Interviewer: The surface this binder covers is a patch of helices and loops on a DUF1819 family protein from Carnobacteriaceae. The binder is a nanobody, numbered sequentially along its chain.

The target sequence is: MKKNEYSADLVNKGFWFTEFKKTIELYQAGKTSKEIRKMQEEENVYLAPSPDTGKRMVSTLRKRVECLPPEIVDQFLSFDISTQKMINLLTIMKNNMLFFEFMYEVYREERMLGKKELSDSSLRIFFKNKAQQSEKVASFTDATIKRLLSAYKTFLRESGLLEGSTDHYAANTLDVQLENSIKRSDWEPYYKAIMGVA

The starting nanobody is: QVQLVESGGGLVQAGGSLRLSCAASGLTFSTYSMGWFRQAPGKEREFVAAITWGGNTIYADSVKGRFTISRDNSKNTQYLQMNSLKPEDTAVYYCAASSYQVPGLWEELGYWGQGTQVTVSS

The two are predicted to dock like this:
């Protein structure tokens, strides 16, 4: 297993849905990634609270949009908001192996078993097991783990996979066009993760 | 292998017109969006115009009403008619193609020609 594929980067990267959608709107208008970087540096187009956060938003949101196939990006703005948020979650999983493995190994398994809520212990067990397999994860401090737990729950709530501000699992209904785009493609593992299926 | 070949550039006086052409090979032309970007000396490359594979057109604000993009799928060629040219239109014009209809992604996810020089003298 490659040590460098795991990271704690999500402690510093928000869900950033509003900014993700704005990035796609700017690309639709013909703005390039270089132009968007300049707009953030000069005008704070993402309304970032600091220059360092703005720089992270630019690079992070570029990677999220760039990983999507054309049929999803081209139709993104025509999807409803809940579907747009699910697409953002899919890009986070695509760009963060540790979070994807949490979704595939914990979230997916708990949904198949019919569990009703996500416990802090399930998350802590996940990180403990990964620490036995990865020196990088073993190096995470307790403070880092606590922040990752909070971030993972935030992403599930923002995408609608947890109810409101709770830890209760929500029903997940996937847009048919999105499902058709990801179910039988390189995106199939991510589809299985969010749908809680084998 | 995808190849995009531009032609039609040159020197023209302000107020004049030029028509750029881009012939494409190595792709299924009818399923690709086509367009033009330009780069003036010392500036970043910027979007000019696109025509999506669905036939929709998109123009930068600086060229709206003066430039017209079109395509002929039977010839695997796209065209940019540039009217009322201004000295600020002076740049190298690049043909671009992408399976994406969203032109801002083409810099990273598109195919590019070698460019043709357009010079507008005052």
């Amino acid at each position: 297993m490659k040590k460098n594929e795991y990271s704690a980067d999500l402690v510093n990267k928000g869900f950033w849905f509003t900014e993700f959608k704005k990035t796609i709107e700017l690309y639709q208008a013909g703005k390039t990634s270089k132009e968007i970087r300049k707009m953030q540096e000069e005008e704070n187009v993402y309304l970032a609270p600091s220059p360092d956060t703005g720089k992270r938003m630019v690079s992070t949101l570029r990677k999220r949009v760039e990983c999507l196939p054309p049929e999803i990006v081209d139709q993104f703005l025509s999807f409803d908001i809940s579907t747009q948020k699910m697409i953002n979650l899919l890009t986070i999983m695509k760009n963060n192996m540790l979070f994807f493995e949490f979704m595939y190994e914990v979230y997916r398994e708990e949904r198949m078993l019919g569990k009703k809520e996500l416990s802090d212990s399930s998350l802590r067990i996940f990180f403990k097991n990964k620490a036995q397999q990865s020196e990088k994860v073993a190096s995470f401090t307790d403070a880092t783990i606590k922040r990752l737990l909070s971030a993972y729950k935030t992403f599930l709530r923002e995408s609608g996979l947890l109810e409101g501000s709770t830890d209760h699992y929500a029903a997940n209904t996937l847009d048919v066009q999105l499902e058709n785009s990801i179910k039988r493609s390189d995106w199939e593992p991510y589809y299985k993760a969010i749908m809680g299926v084998a | 292998q995808v190849q995009l070949v531009e032609s039609g550039g040159g020197l023209v006086q302000a107020g004049g017109s030029l028509r750029l052409s881009c012939a494409a090979s190595g792709l299924t032309f009818s399923t690709y969006s086509m367009g033009w970007f330009r780069q003036a000396p010392g500036k970043e490359r910027e979007f000019v115009a696109a025509i999506t594979w669905g036939g929709n057109t998109i123009y930068a604000d600086s060229v709206k009403g003066r430039f017209t993009i079109s395509r002929d799928n039977s010839k695997n060629t796209q065209y940019l008619q540039m009217n009322s040219l201004k000295p600020e239109d002076t740049a190298v014009y690049y043909c671009a193609a992408s399976s994406y209809q969203v032109p801002g992604l083409w810099e990273e996810l598109g195919y590019w020609g070698q460019g043709t020089q357009v010079t507008v003298s005052s």

How do they meet?

Designer: The structures and mutation effects are all inferred by computation, not measured. The binder's CDR3 loop lies across target Tyr27, Gln28 and Gly30 and reaches a second stretch running from Arg62 to Asp74. From the framework, Phe37 touches target Thr32, Phe47 rests on Gly30, and Glu44 forms a salt bridge with Lys34. Each mutation is made in the binder and compared with the current lead, which begins as the starting sequence.

Interviewer: Is p.Pro103Tyr a gain-of-affinity substitution?

Designer: No, it sharply reduces predicted affinity. Binder Pro103 sits against target Gln28 and Gly30, while the mutant has no reliable placement. Proline is compact and restrains the backbone, so tyrosine may both crowd this spot and loosen CDR3.

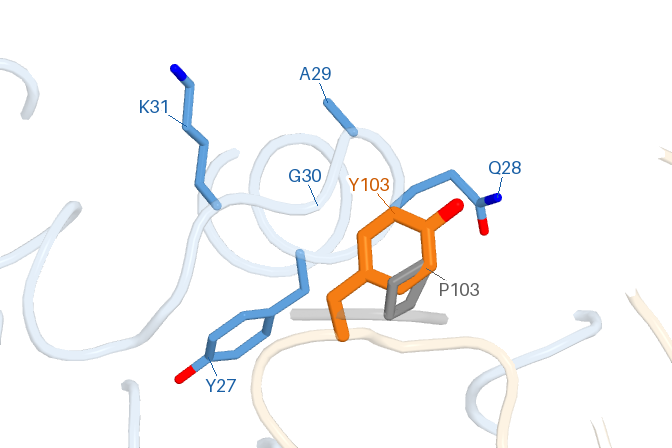
p.Pro103Tyr is overlaid on the earlier pose near target Gln28 and Gly30, with the old side chain gray, the new one orange and target residues blue. In every panel, a dashed line is a polar contact in that particular model; the discussion ignores those that don't recur across predictions.

Interviewer: Does the p.Ser99Gly mutant lose or gain affinity relative to the current lead?

Designer: It is predicted to lose a great deal. Ser99 only grazes target Pro70 and Asp74, yet with glycine no dependable pose emerges. Such faint contacts don't explain the loss, though glycine may make the loop too flexible.

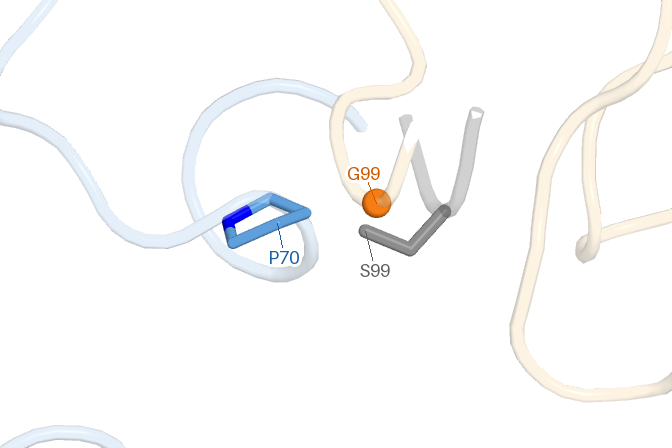
p.Ser99Gly is shown beside target Pro70.

Interviewer: Is binding to the target preserved in the p.Gly104Ala mutant?

Designer: No, predicted binding is greatly reduced. Gly104 makes a backbone-to-backbone hydrogen bond with target Tyr27, and the alanine mutant cannot be positioned with confidence. That close approach may leave no room for a methyl group, or need backbone angles that favor glycine.

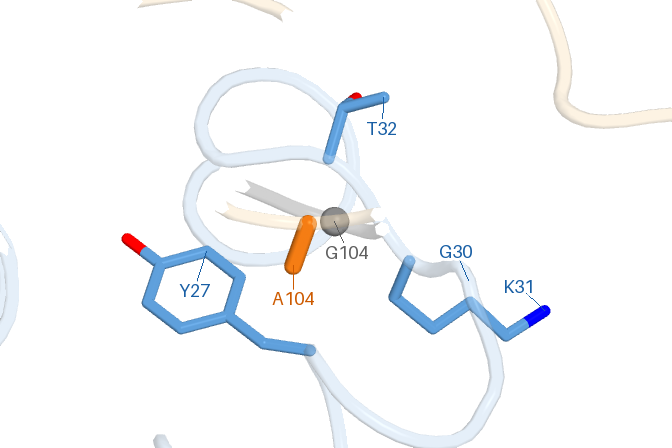
p.Gly104Ala is overlaid on the earlier pose near target Tyr27, Gly30, Lys31 and Thr32.

Interviewer: Does p.Val102Asn leave binding intact?

Designer: No, it severely impairs modelled binding. Val102 nestles against target Tyr27, Gln28 and Val73, whereas asparagine yields no trustworthy complex. Its polar amide probably finds too few partners in this largely nonpolar niche.

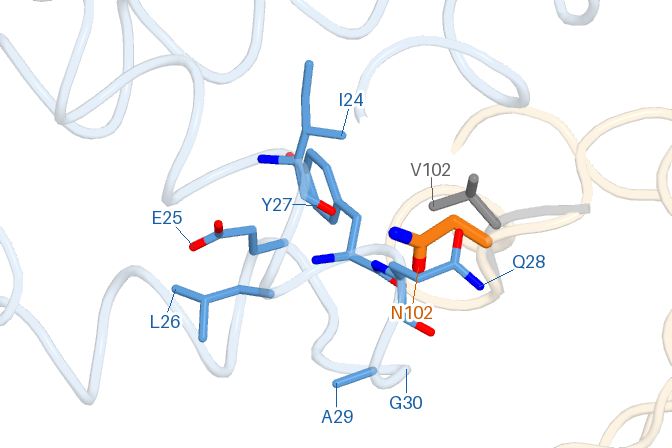
p.Val102Asn is overlaid on the earlier pose near target Ile24, Tyr27 and Gln28.

Interviewer: Would p.Val102Ala strengthen how the binder grips the target?

Designer: Yes, it strengthens the predicted grip, and this mutant becomes the current lead. Alanine keeps the contacts with target Tyr27 and Gln28 but gives up Val73. Elsewhere, binder Leu109 now meets target Glu66, and binder Glu108 no longer holds its charge close to that acid. A smaller side chain that is still nonpolar may let the loop settle better.

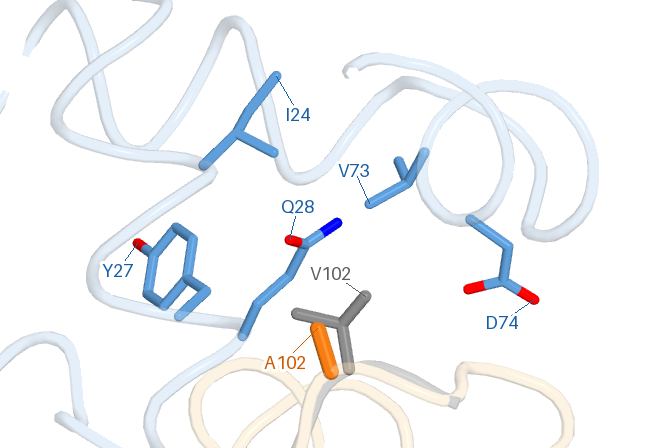
p.Val102Ala is shown with target Tyr27, Gln28 and Val73.

Interviewer: Does p.Glu108Thr improve binding to the target?

Designer: Yes, by a large predicted margin, so it joins the current lead. Glu108 forms a salt bridge with target Arg62 but also lies against the acidic Glu66. Threonine trades that bridge for a hydrogen bond to Glu66, and binder Gln101 gains one to target Asp74. A short, neutral hydroxyl group seems to suit this mixed-charge surface better than another acid.

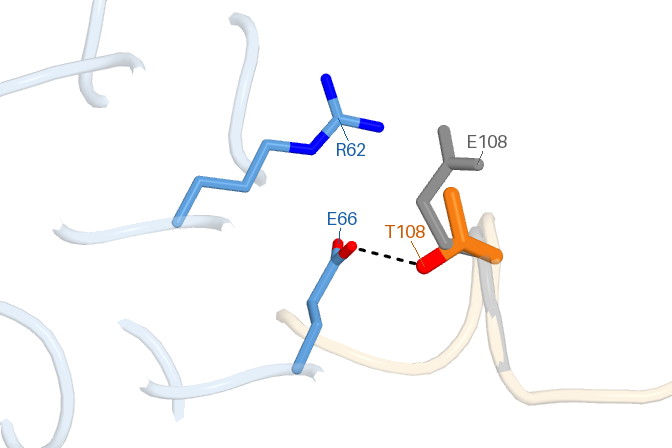
p.Glu108Thr is shown with target Arg62 and Glu66.

Interviewer: Is p.Tyr100Leu a gain-of-affinity substitution?

Designer: No, computed affinity drops steeply. Tyr100 spreads across target Pro69, Pro70 and Val73 and hydrogen-bonds to the backbone of Leu68. The leucine mutant finds no convincing pose. Leucine is hydrophobic but has neither the flat ring nor the hydroxyl, and either could matter.

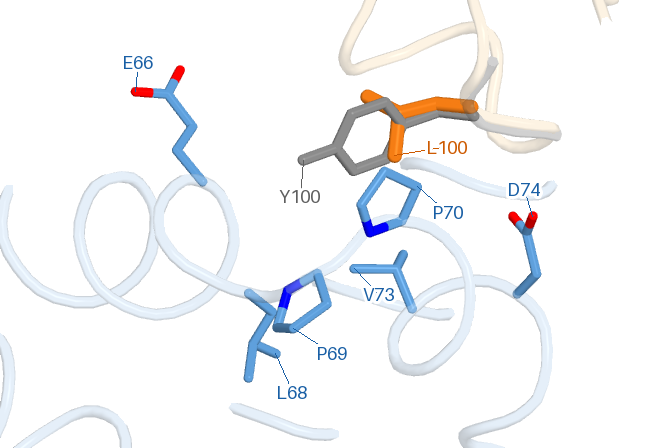
p.Tyr100Leu is shown with target Leu68, Pro69, Pro70 and Val73.

Interviewer: Does the p.Ala102Tyr mutant lose or gain affinity against the current lead?

Designer: It loses heavily in the prediction. Ala102 fits against target Tyr27 and Gln28, but with tyrosine the binder's placement becomes uncertain. The ring is probably too large. Taken with valine and asparagine, this suggests a site for something small and nonpolar.

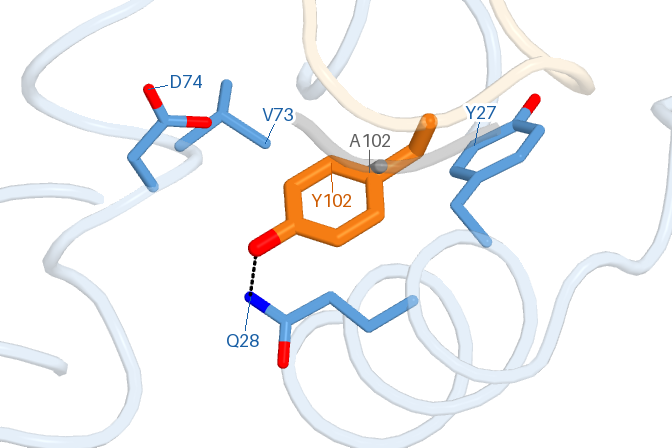
p.Ala102Tyr is shown with target Tyr27, Gln28, Val73 and Asp74.

Interviewer: Is binding preserved in the p.Tyr100Phe mutant?

Designer: No, it is expected to be much weaker. Phenylalanine still covers target Pro69, Pro70 and Val73, but the hydrogen bond to the Leu68 backbone disappears, as does one from binder Gln101 to target Asp74. Only the hydroxyl has been removed, which suggests that it anchors this part of the loop.

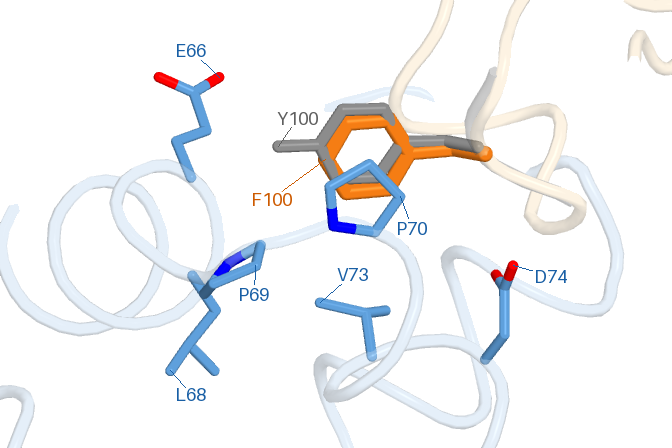
p.Tyr100Phe is shown with target Leu68, Pro69, Pro70 and Val73.

Interviewer: Does p.Gln101Asn leave binding intact?

Designer: Yes, predicted binding is essentially untouched, and the current lead keeps glutamine. Both residues lie against target Asp74 and hydrogen-bond to it through their backbone. The shorter asparagine loses glutamine's side-chain hydrogen bond, which apparently contributes little.

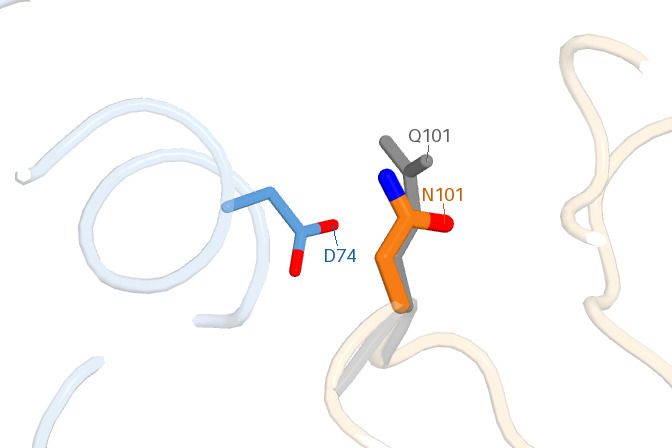
p.Gln101Asn is shown beside target Asp74.

Interviewer: Would p.Trp53Arg strengthen the binder's grip?

Designer: Yes, the modelled grip is stronger, and the current lead takes this mutation. Trp53, in CDR2, hardly reaches target Asp74, while arginine forms a salt bridge with it. A long, positively charged side chain plausibly makes better use of an acid at the edge of the interface.

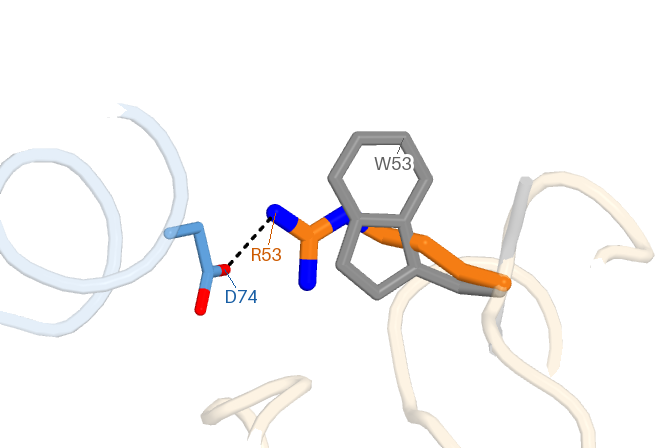
p.Trp53Arg is shown beside target Asp74.

Interviewer: Does p.Gly104Tyr improve binding?

Designer: No, it makes predicted binding far worse. Glycine's backbone hydrogen bond to target Tyr27 gives way to a complex with no well-defined arrangement. Since alanine also fares badly, the position seems to tolerate neither a small side chain nor a large one.

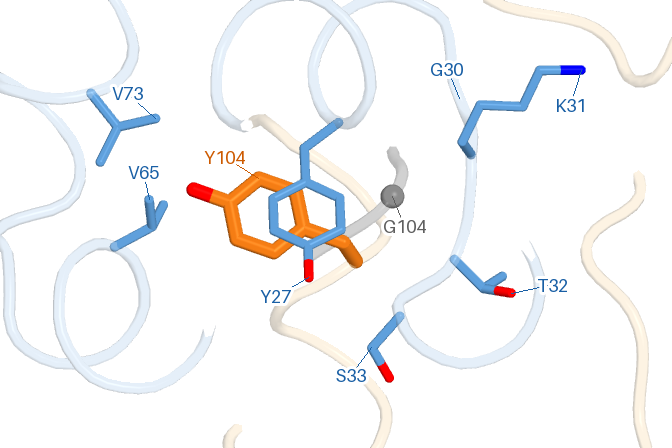
p.Gly104Tyr is shown with target Tyr27, Gly30, Thr32 and Val65.

Interviewer: With Arg53 now in place, is p.Gln101Asn a gain-of-affinity substitution?

Designer: No, computed affinity is about the same, so glutamine stays. Asparagine again drops the side-chain hydrogen bond to target Asp74 while keeping the backbone bond and the packing. Having arginine on the same aspartate does not appear to change what this position needs.

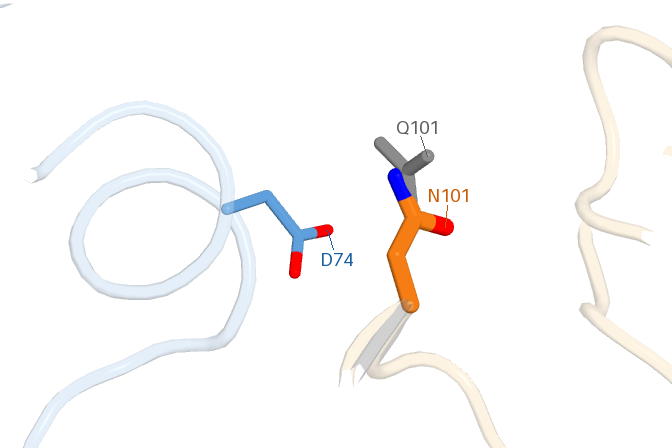
p.Gln101Asn is shown with target Asp74.

Interviewer: Does the p.Ser99Asp mutant lose or gain affinity?

Designer: It loses predicted affinity. In the current lead, Ser99 rests against target Pro70, whereas aspartate only brushes Pro70 and Asp74. A negative charge near Asp74 may be unwelcome. Glycine loses too, without adding charge, so serine may also help shape the loop.

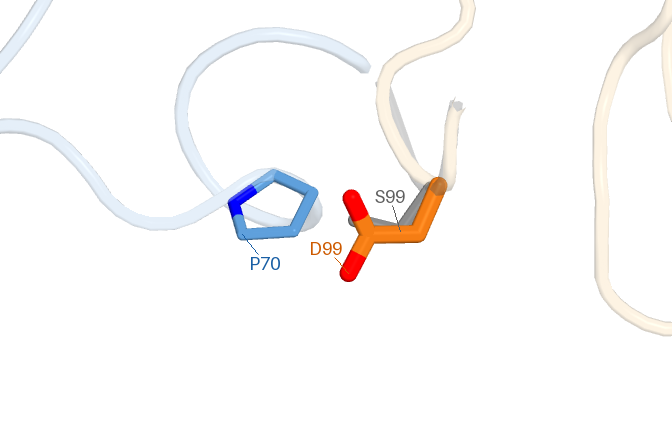
p.Ser99Asp is shown beside target Pro70.

Interviewer: Is binding preserved in the p.Glu107Pro mutant?

Designer: Preserved and improved, according to the prediction, and this becomes the current lead. Glu107 has a salt bridge with target Lys34, and proline exchanges it for contact with Thr32. Next door, binder Thr108 gains a hydrogen bond to target Arg62 and settles against Glu66. Proline's rigidity may hold its neighbor in a useful position.

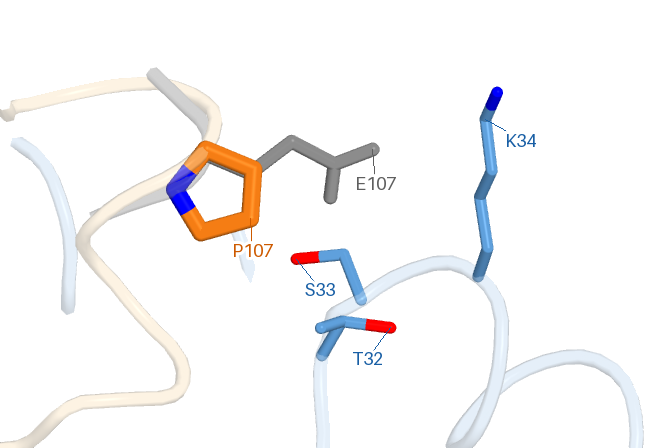
p.Glu107Pro is shown with target Thr32, Ser33 and Lys34.

Interviewer: Does p.Pro107Leu leave binding intact?

Designer: No, it impairs modelled binding. Leucine touches target Thr32 just as proline does, but binder Thr108 loses its bond to Arg62 and its packing against Glu66, and binder Gln101 loses a hydrogen bond to Asp74. That points to backbone shape, more than contact with Thr32, as proline's advantage.

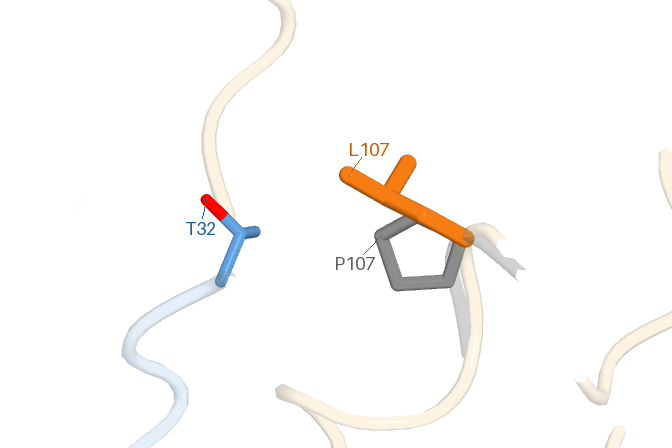
p.Pro107Leu is shown beside target Thr32.

Interviewer: Would p.Tyr100Arg strengthen the binder's grip?

Designer: No, it greatly weakens the predicted grip. Arginine keeps a hydrogen bond to the target's Leu68 backbone and still touches Pro70, but loses Pro69 and Val73. Binder Ser99 also leaves Pro70, and Thr108 loses its hydrogen bonds to target Arg62 and Glu66. Phenylalanine keeps the packing, arginine keeps the bond, and both fare poorly, so the site appears to need the two together.

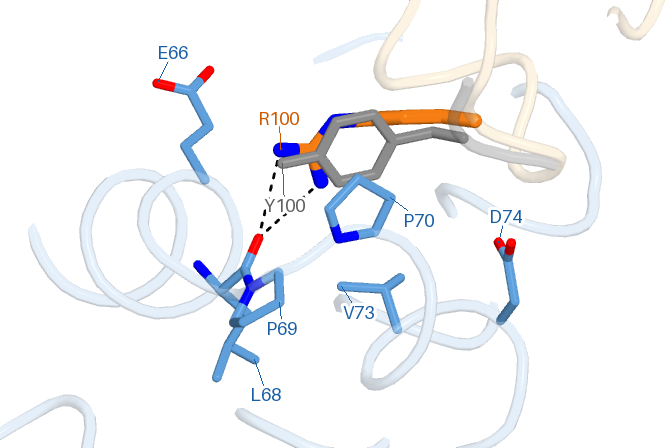
p.Tyr100Arg is shown with target Leu68, Pro69, Pro70 and Val73.

Interviewer: Which design comes out best overall?

Designer: The one carrying p.Trp53Arg, p.Val102Ala, p.Glu107Pro and p.Glu108Thr. It has a confidently modelled interface and is predicted to bind far better than the starting nanobody.

Its sequence is: QVQLVESGGGLVQAGGSLRLSCAASGLTFSTYSMGWFRQAPGKEREFVAAITRGGNTIYADSVKGRFTISRDNSKNTQYLQMNSLKPEDTAVYYCAASSYQAPGLWPTLGYWGQGTQVTVSS

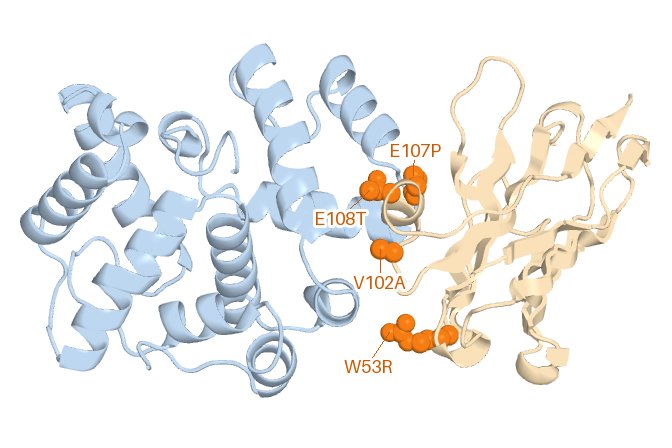
The final complex is shown with the target pale blue, the binder pale orange and the side chains that differ from the start as orange spheres.

Interviewer: What does this target want from a binder?

Designer: The predictions favor a closely fitted CDR3. Binder position 100 wants tyrosine, with its ring over target Pro69, Pro70 and Val73 and its hydroxyl on the Leu68 backbone. Against target Tyr27, Gln28 and Gly30, they favor a compact run of Ala102, Pro103 and Gly104. Serine is preferred at 99, while 101 accepts either glutamine or asparagine.

Further along, they favor proline at 107 by target Thr32, and a small, neutral hydrogen-bonding residue, threonine, at 108 between target Arg62 and Glu66. Arginine is favored at 53, although its salt bridge to target Asp74 is not among the final design's contacts, so that explanation is tentative. Binder Glu44, Phe47, Leu105 and Leu109 also touch the target, but their preferences are untested.

The things to avoid are bulk at 102 through 104, a polar amide at 102, glycine at 99, any substitute for Tyr100 that offers only the packing or only the hydrogen bond, and acidic side chains near target Glu66 or Asp74. A salt bridge is not automatically worth keeping: at both 107 and 108, predicted binding improves when one is traded for a residue that seems to fit better.